Editing a nanobody against a BrnT family toxin

The target is a BrnT family toxin from Alphaproteobacteria: MLEWDENKSRKCLEDQGFDFSIAYDFDFTTAVIFTDDRKDYGEIRYKAFNMIGIVLYNVVFTRRGENIRIISIRRVHKKEGKHYGF

The starting binder is a nanobody: QVQLVETGGGLVQAGGSLRLSCATSGFISYVIIMGWYRQAPGKERELVASITRNGDTGYADSVKGRFTISRDNAKNTISLEMNSLKPDDTAVYYCNILIFDGGLTNNWGQGTQVTVSS

Folding the sequences together gives this model.
Amino acid sequence: MLEWDENKSRKCLEDQGFDFSIAYDFDFTTAVIFTDDRKDYGEIRYKAFNMIGIVLYNVVFTRRGENIRIISIRRVHKKEGKHYGF
Amino acid sequence: QVQLVETGGGLVQAGGSLRLSCATSGFISYVIIMGWYRQAPGKERELVASITRNGDTGYADSVKGRFTISRDNAKNTISLEMNSLKPDDTAVYYCNILIFDGGLTNNWGQGTQVTVSS
Repeated sequence: MLEWDENKSRKCLEDQGFDFSIAYDFDFTTAVIFTDDRKDYGEIRYKAFNMIGIVLYNVVFTRRGENIRIISIRRVHKKEGKHYGF
Repeated sequence: QVQLVETGGGLVQAGGSLRLSCATSGFISYVIIMGWYRQAPGKERELVASITRNGDTGYADSVKGRFTISRDNAKNTISLEMNSLKPDDTAVYYCNILIFDGGLTNNWGQGTQVTVSS
């Protein structure tokens, strides 16, 4: 089950024009997924990259019990996308 | 639908090594992340090591440099090589597979005990 901080989701909507519910349209089975195990997180996070339509997104998430917690979602610029093979 | 069976646990002295294995049933296209968790008595289950569908690995700070996660697609197994074991590594170790098929679903093994004596 997906979960997230509603305040962060609202801010994403205000700043970028979409909220975190866009993650339900995100296809994880074809995404490129990296780990981010930096010490200062206190947890392992994942960065998933894939297209929704013609726009590339980065979904950052972590594991919380049986849930997947969305940490952030952003659009990815063309230049950065090339680095991940998009 | 996915079945997970851990093997390789046991009793070992500090400084020793163990190799855990997790046998999995044919789960190629929907698997997102595979990993090992552990739970010591009175503590929450924690992620120890993970490997993504495209092979990217991650480790908890407490095991970096000592543990190595790997997978063998031909045998449908994932493994955790544990070196330089410490008493603090004592826990039940669980294999886990995250699947995306219309939603994100966790699949857990029954666990294998690792006990590290001083």

The site combines strands, which carry target residues V32 to T35, Y46, F61, R63 and I68, with loops that include L2, F26 to A31, I44 and E66. At the start, the binder's CDR2 hydrogen-bonds along the target strand at I33 and T35. CDR1 and CDR3 meet around target F28 and T29, while CDR3 and the framework hold target R63 and E66.

Residues are numbered sequentially along each chain, not by an antibody scheme. All structures and binding effects here are computed predictions, not laboratory measurements. Each variant is made from the running best and compared with it.

With R53P, the predicted affinity of the binder for the target falls. In CDR2, R53 hydrogen-bonds to the backbone of target T29 and rests against target I33, whereas proline makes no lasting contact. Neighboring binder N54 also loses its bond to the target I33 backbone. Proline has no hydrogen-bond donor and restricts the loop, and either could explain the loss. The edit is dropped.

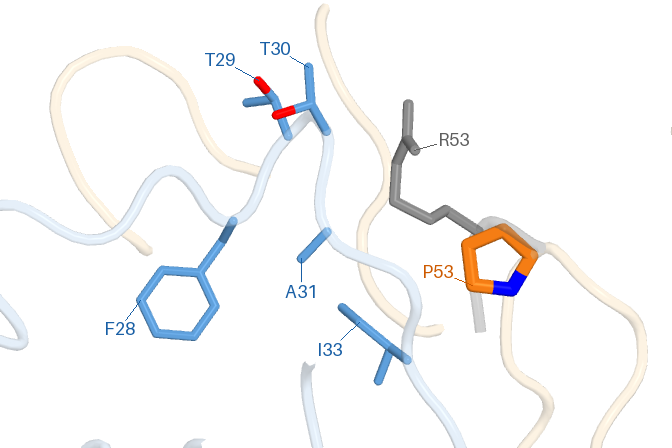
R53P near target T29 and I33, with the old side chain in gray, the new one in orange and target residues in blue. In every panel, a dashed line is a polar contact in that particular model; the text follows the consensus of the predictions, so the two can differ.

The bottom line on Y59R is that predicted binding is about the same. Y59, in CDR2, bonds through its backbone to target D37, while the arginine variant only grazes target I44. That bond seems to contribute little, and the edit is not kept.

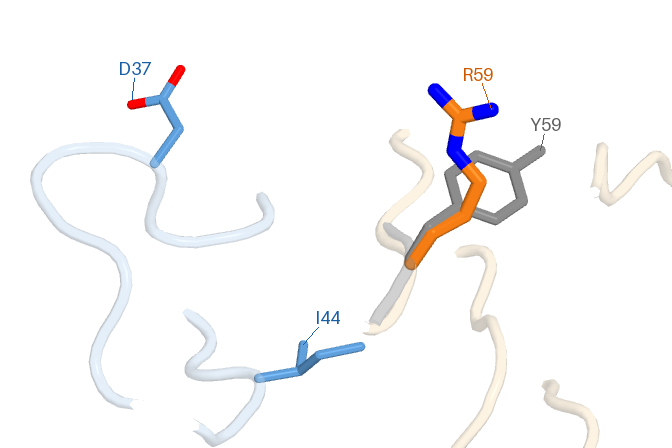
Y59R with target D37 and I44.

The R53K variant is predicted to bind the target better. Lysine keeps arginine's contacts with the target T29 backbone and I33, and adds a hydrogen bond to the backbone of target A31. Binder T52 also gains contact with target F34, and binder F100 with target D27. A compact amine on a flexible chain may fit among these backbone carbonyls more easily than arginine's broad tip. This becomes the running best.

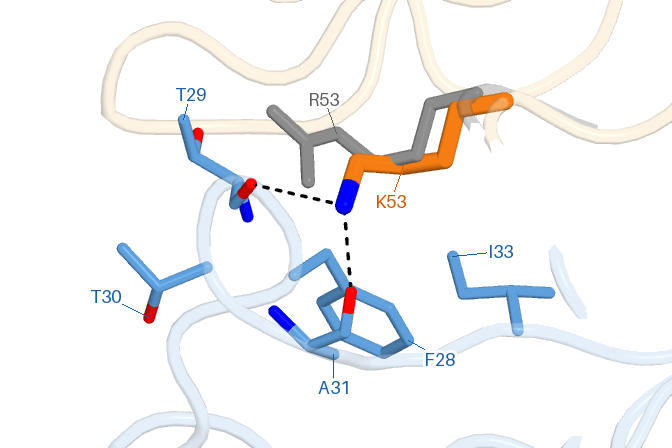
R53K beside target T29, A31 and I33.

With T52N, modelled affinity drops. In CDR2, T52 hydrogen-bonds to the target I33 backbone and nestles against target I33, F34 and Y46. Asparagine keeps the bond and the I33 contact but loses both aromatic rings. Threonine's methyl-bearing branch probably suits this hydrophobic spot better than a polar amide, so T52 stays.

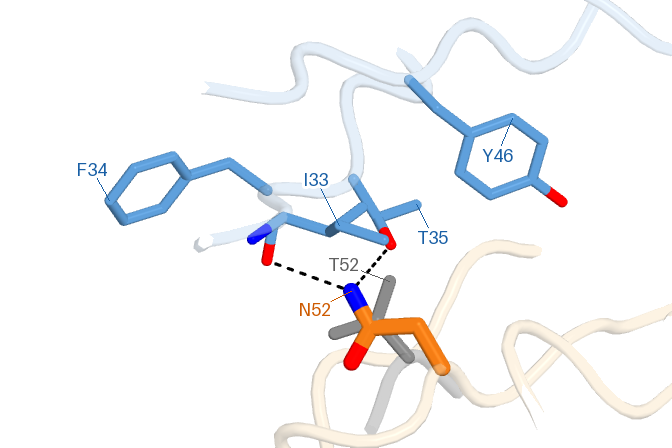
T52N among target I33, F34 and Y46.

For Y59L, the result is essentially unchanged predicted binding. In the current running best, binder Y59 only brushes target I44, and leucine does likewise. With so little contact, trading a ring for an aliphatic chain appears to make no difference, and tyrosine remains.

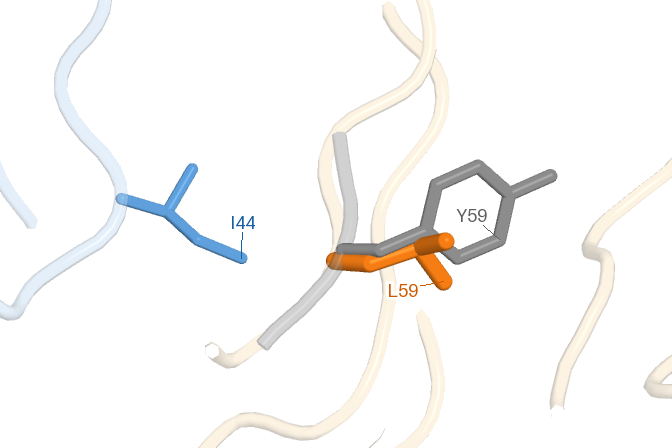
Y59L next to target I44.

The Y30N variant is expected to bind about as well as the running best. The CDR1 tyrosine lies against target T29, which the smaller asparagine hardly reaches. This contact looks dispensable, but removing it brings no benefit, and the edit is set aside.

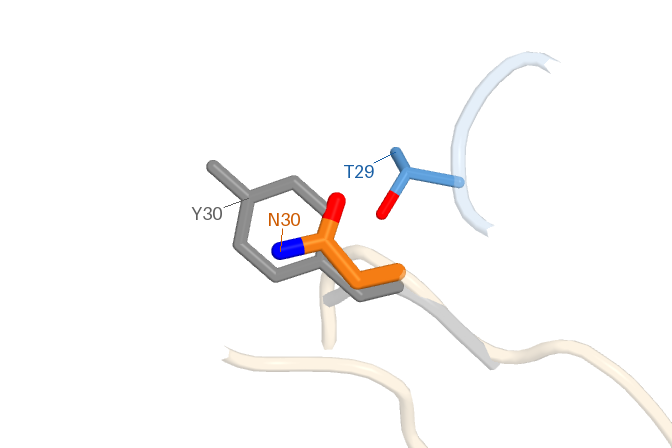
Y30N next to target T29.

With I32S, computed affinity declines. In CDR1, isoleucine sits against target F28 and I33. Serine trades those contacts for a hydrogen bond to the F28 backbone, and binder K53 loses its bond to target A31. The new bond evidently does not make up for the lost nonpolar bulk, which may also brace the neighboring loop. I32 is retained.

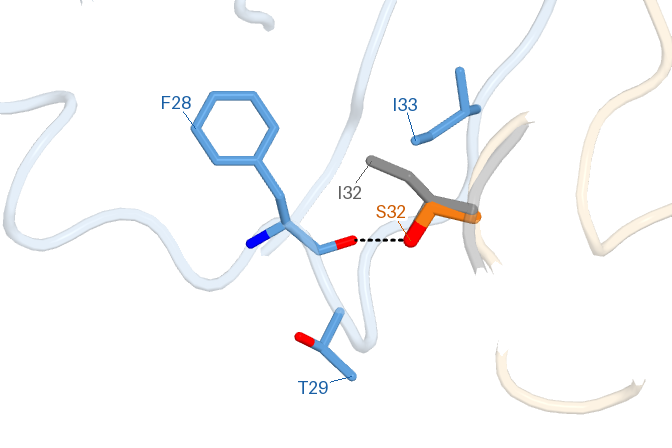
I32S with target F28, T29 and I33.

The verdict on Y59V is no real change in predicted binding. Valine, like the tyrosine it replaces, just skims target I44, so the edit is not carried forward. Charged, aliphatic and aromatic side chains have now fared alike at this CDR2 position, as one would expect at the rim of an interface.

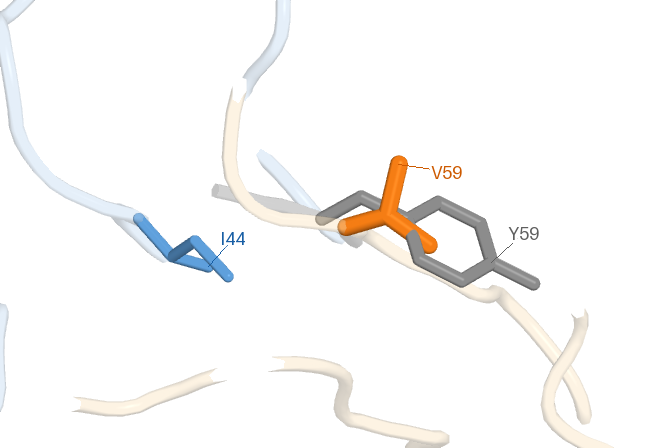
Y59V next to target I44.

The F100A variant binds about the same in the model. In CDR3, F100 lies along target D27, F28 and T29 and bonds through its backbone to T29. Alanine loses the D27 contact and that bond but still touches F28 and T29. The ring apparently adds little, though with nothing gained the running best keeps it.

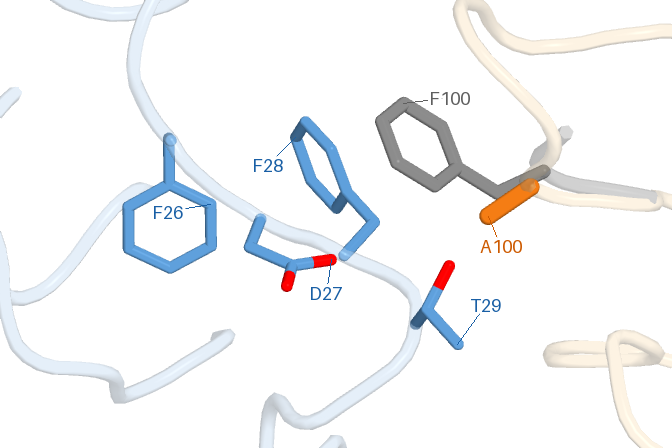
F100A against target F26 to T29.

With N54E, predicted affinity rises. This CDR2 residue touches target V32 and hydrogen-bonds to the backbone of target I33. Glutamate preserves both interactions and also lies against I33. No salt bridge appears, so the gain plausibly comes from a longer chain covering more of the strand while still accepting a hydrogen bond. N54E joins the running best.

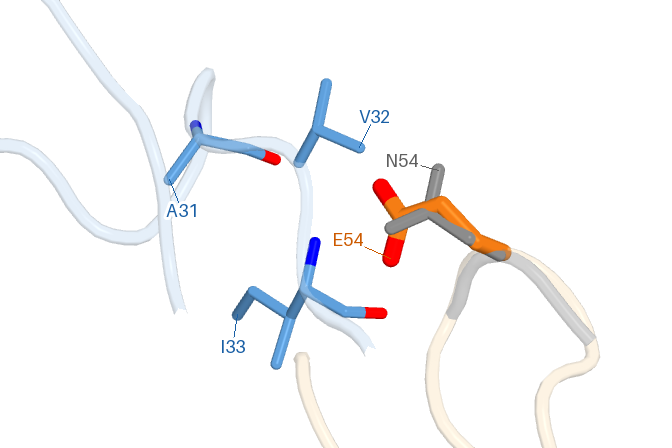
N54E beside target A31, V32 and I33.

The outcome of D56E is poorer predicted binding. In CDR2, D56 leans on target F34 and hydrogen-bonds to both the backbone and the side chain of target T35. Glutamate keeps only the F34 contact, and binder T52 loses its own contact with that ring. The charge is unchanged, so the extra methylene probably carries the carboxylate past its partners. The edit is discarded.

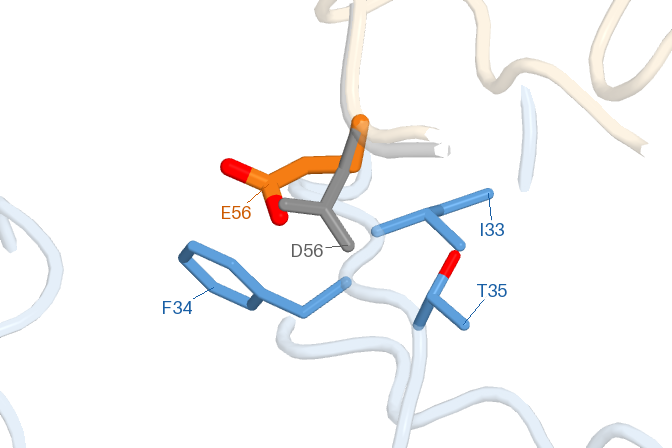
D56E with target F34 and T35.

The D56S variant is predicted to bind more tightly. Serine keeps the contact with target F34 and the bond to the target T35 backbone, while giving up the bond to the T35 side chain. Binder E54 now reaches F34 too, although binder Y37 loses its bond to target R63. Together with D56E, this suggests that the position wants a short group able to bond to the strand's backbone. Removing a negative charge close to binder E54 may also help. This is the new running best.

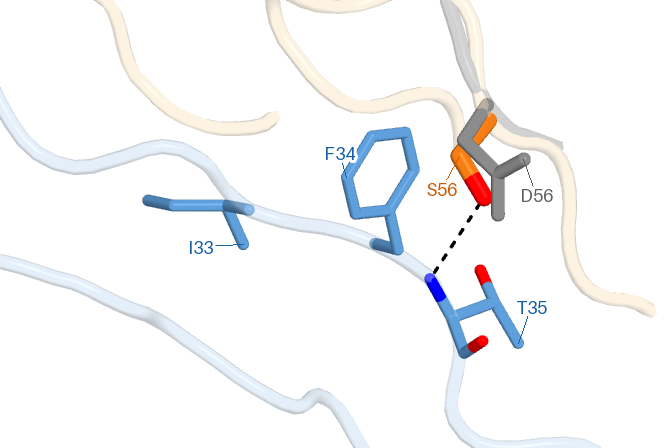
D56S with target F34 and T35.

With N106D, modelled affinity goes down. In CDR3, N106 hydrogen-bonds to target R63 and to both the side chain and the backbone of target E66. Aspartate forms a salt bridge with R63 but lets go of E66. Binder Y37 regains its bond to R63, while binder N96 loses R63 and binder W108 loses E66. An amide can both donate and accept hydrogen bonds, which likely suits these oppositely charged neighbors, whereas a carboxylate repels glutamate. N106 stays.

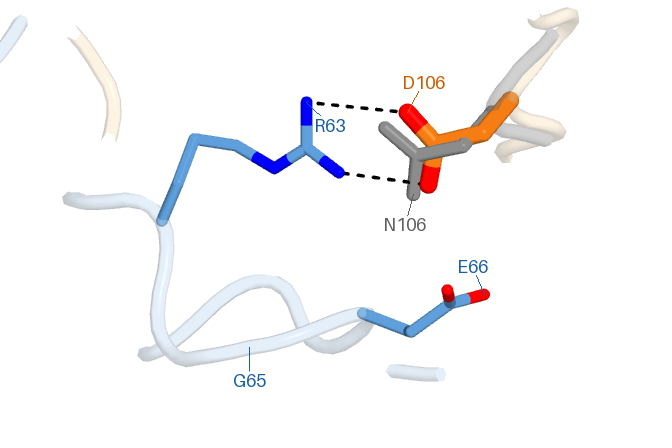
N106D near target R63 and E66.

The upshot of F100Y is about the same predicted binding. Tyrosine adds a hydrogen bond to the backbone of target F26 and keeps the contacts with target D27 and F28 and the backbone bond to T29, though it no longer lies against T29. The new bond may merely replace one with water. As with alanine, this CDR3 position proves tolerant, and the edit is not adopted.

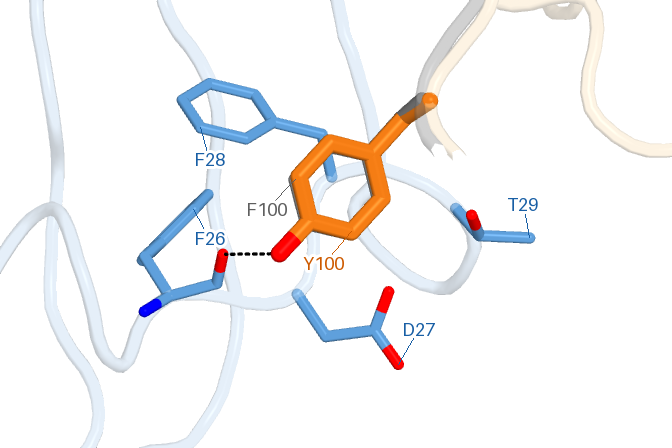
F100Y against target F26 to T29.

The L104F variant is expected to bind the target better. In CDR3, leucine touches target F28 and I68, and phenylalanine keeps both while extending to target L2. The larger ring seems to fill this hydrophobic patch more completely. Nearby, binder L98 loses contact with I68, binder N106 loses its bond to the E66 backbone, and binder Y37 bonds to target R63 again. The running best takes on L104F.

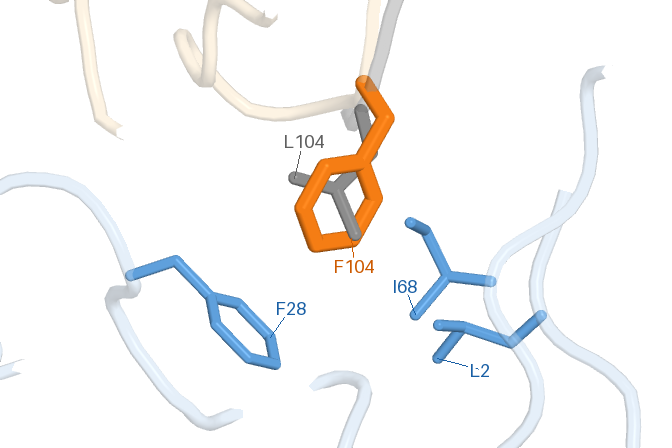
L104F among target L2, F28 and I68.

With L98N, predicted affinity falls sharply. By now this CDR3 leucine rests against target R63, and asparagine does too, so the direct contact does not explain the drop. The losses lie elsewhere: binder I32 parts from target I33, F100 from target D27, and F104 from target L2. Leucine may support the surrounding hydrophobic side chains in a way a polar amide cannot. L98 is kept.

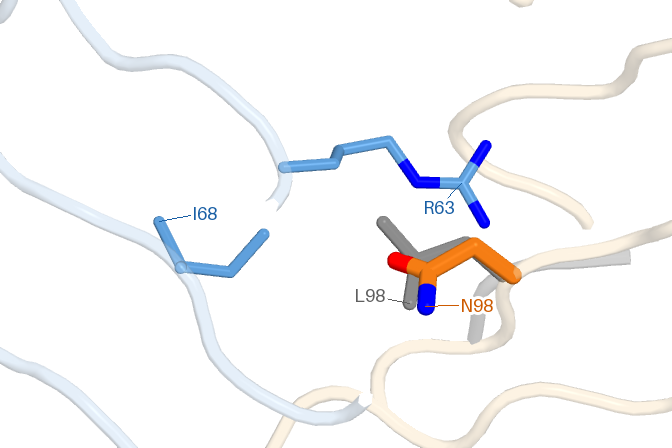
L98N with target R63 and I68.

The bottom line on N106D, now made in the binder carrying F104, is that predicted binding is about unchanged. Aspartate again forms a salt bridge with target R63 and gives up target E66, as does binder W108. This time binder N96 does not lose its bond to R63, and N106 has no bond to the E66 backbone to forfeit, which may explain the milder result. An edit's effect can depend on its surroundings, but in neither setting does this salt bridge bring a gain. N106 remains.

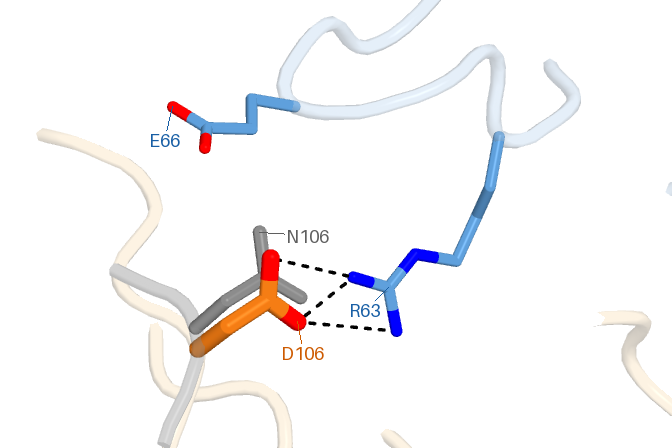
N106D with target R63 and E66.

The S50E variant is predicted to bind far worse. In CDR2, S50 touches target Y46 and hydrogen-bonds to it. Glutamate keeps a hydrogen bond to Y46 and reaches target R63 to form a salt bridge, but no longer sits snugly against the ring. The contacts alone look favorable and do not account for the result. A likely cause is the cost of crowding a larger, charged group into the interface and stripping away its water. The edit is dropped.

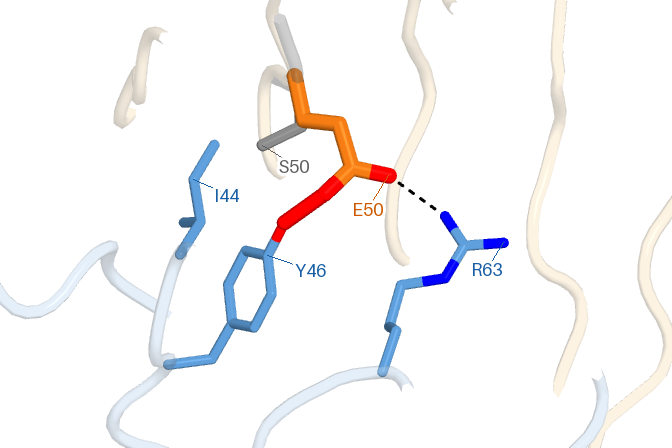
S50E among target I44, Y46 and R63.

With E54H, computed affinity decreases. Histidine keeps the contact with target V32 and the bond to the target I33 backbone, but loses glutamate's close fit against I33 and F34. Its contacts resemble those of the original asparagine, supporting the idea that a long, flexible chain follows this strand best. E54 stays.

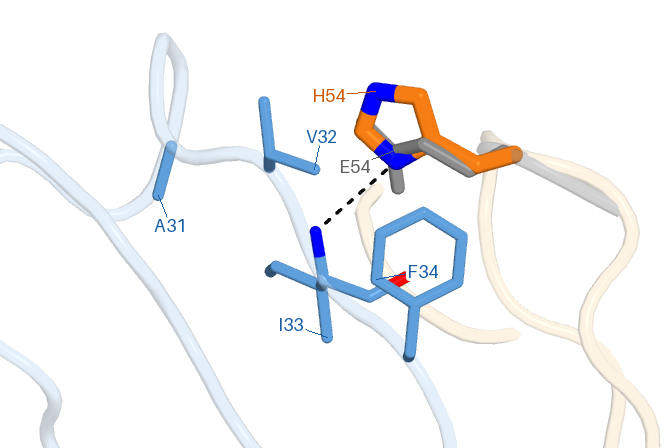
E54H beside target V32, I33 and F34.

The best design overall carries R53K, N54E, D56S and L104F. It is predicted to bind far better than the starting nanobody, and its interface is modelled with confidence.

Its sequence is: QVQLVETGGGLVQAGGSLRLSCATSGFISYVIIMGWYRQAPGKERELVASITKEGSTGYADSVKGRFTISRDNAKNTISLEMNSLKPDDTAVYYCNILIFDGGFTNNWGQGTQVTVSS

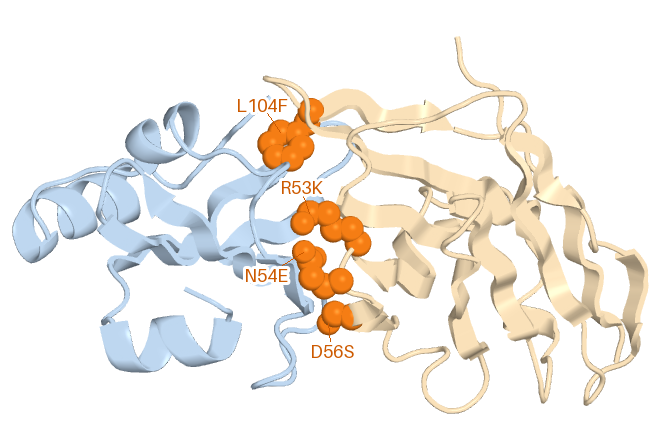
The final complex, with the target in pale blue, the binder in pale orange and the side chains that differ from the start as orange spheres.

For this target, the predictions favor a CDR2 that follows the strand leading to target T35, bonding to its backbone while covering its side chains. That means threonine at binder position 52, lysine at 53 to reach the backbone around target A31, glutamate at 54, and a short serine at 56. They also favor hydrophobic side chains around target L2, F28, I33 and I68, with isoleucine at binder position 32, phenylalanine at 104 and leucine at 98 in apparent support. Near target Y46, R63 and E66, neutral hydrogen-bonding residues serve well, namely serine at binder position 50 and asparagine at 106. Binder positions 30, 59 and 100 tolerate the substitutions tried and offer no gain.

The predictions argue against proline at 53, histidine at 54, glutamate at 56, and polar replacements at 32, 52 or 98. They also give no reason to chase a salt bridge to target R63, which is at best neutral from position 106 and comes with a large predicted loss from position 50.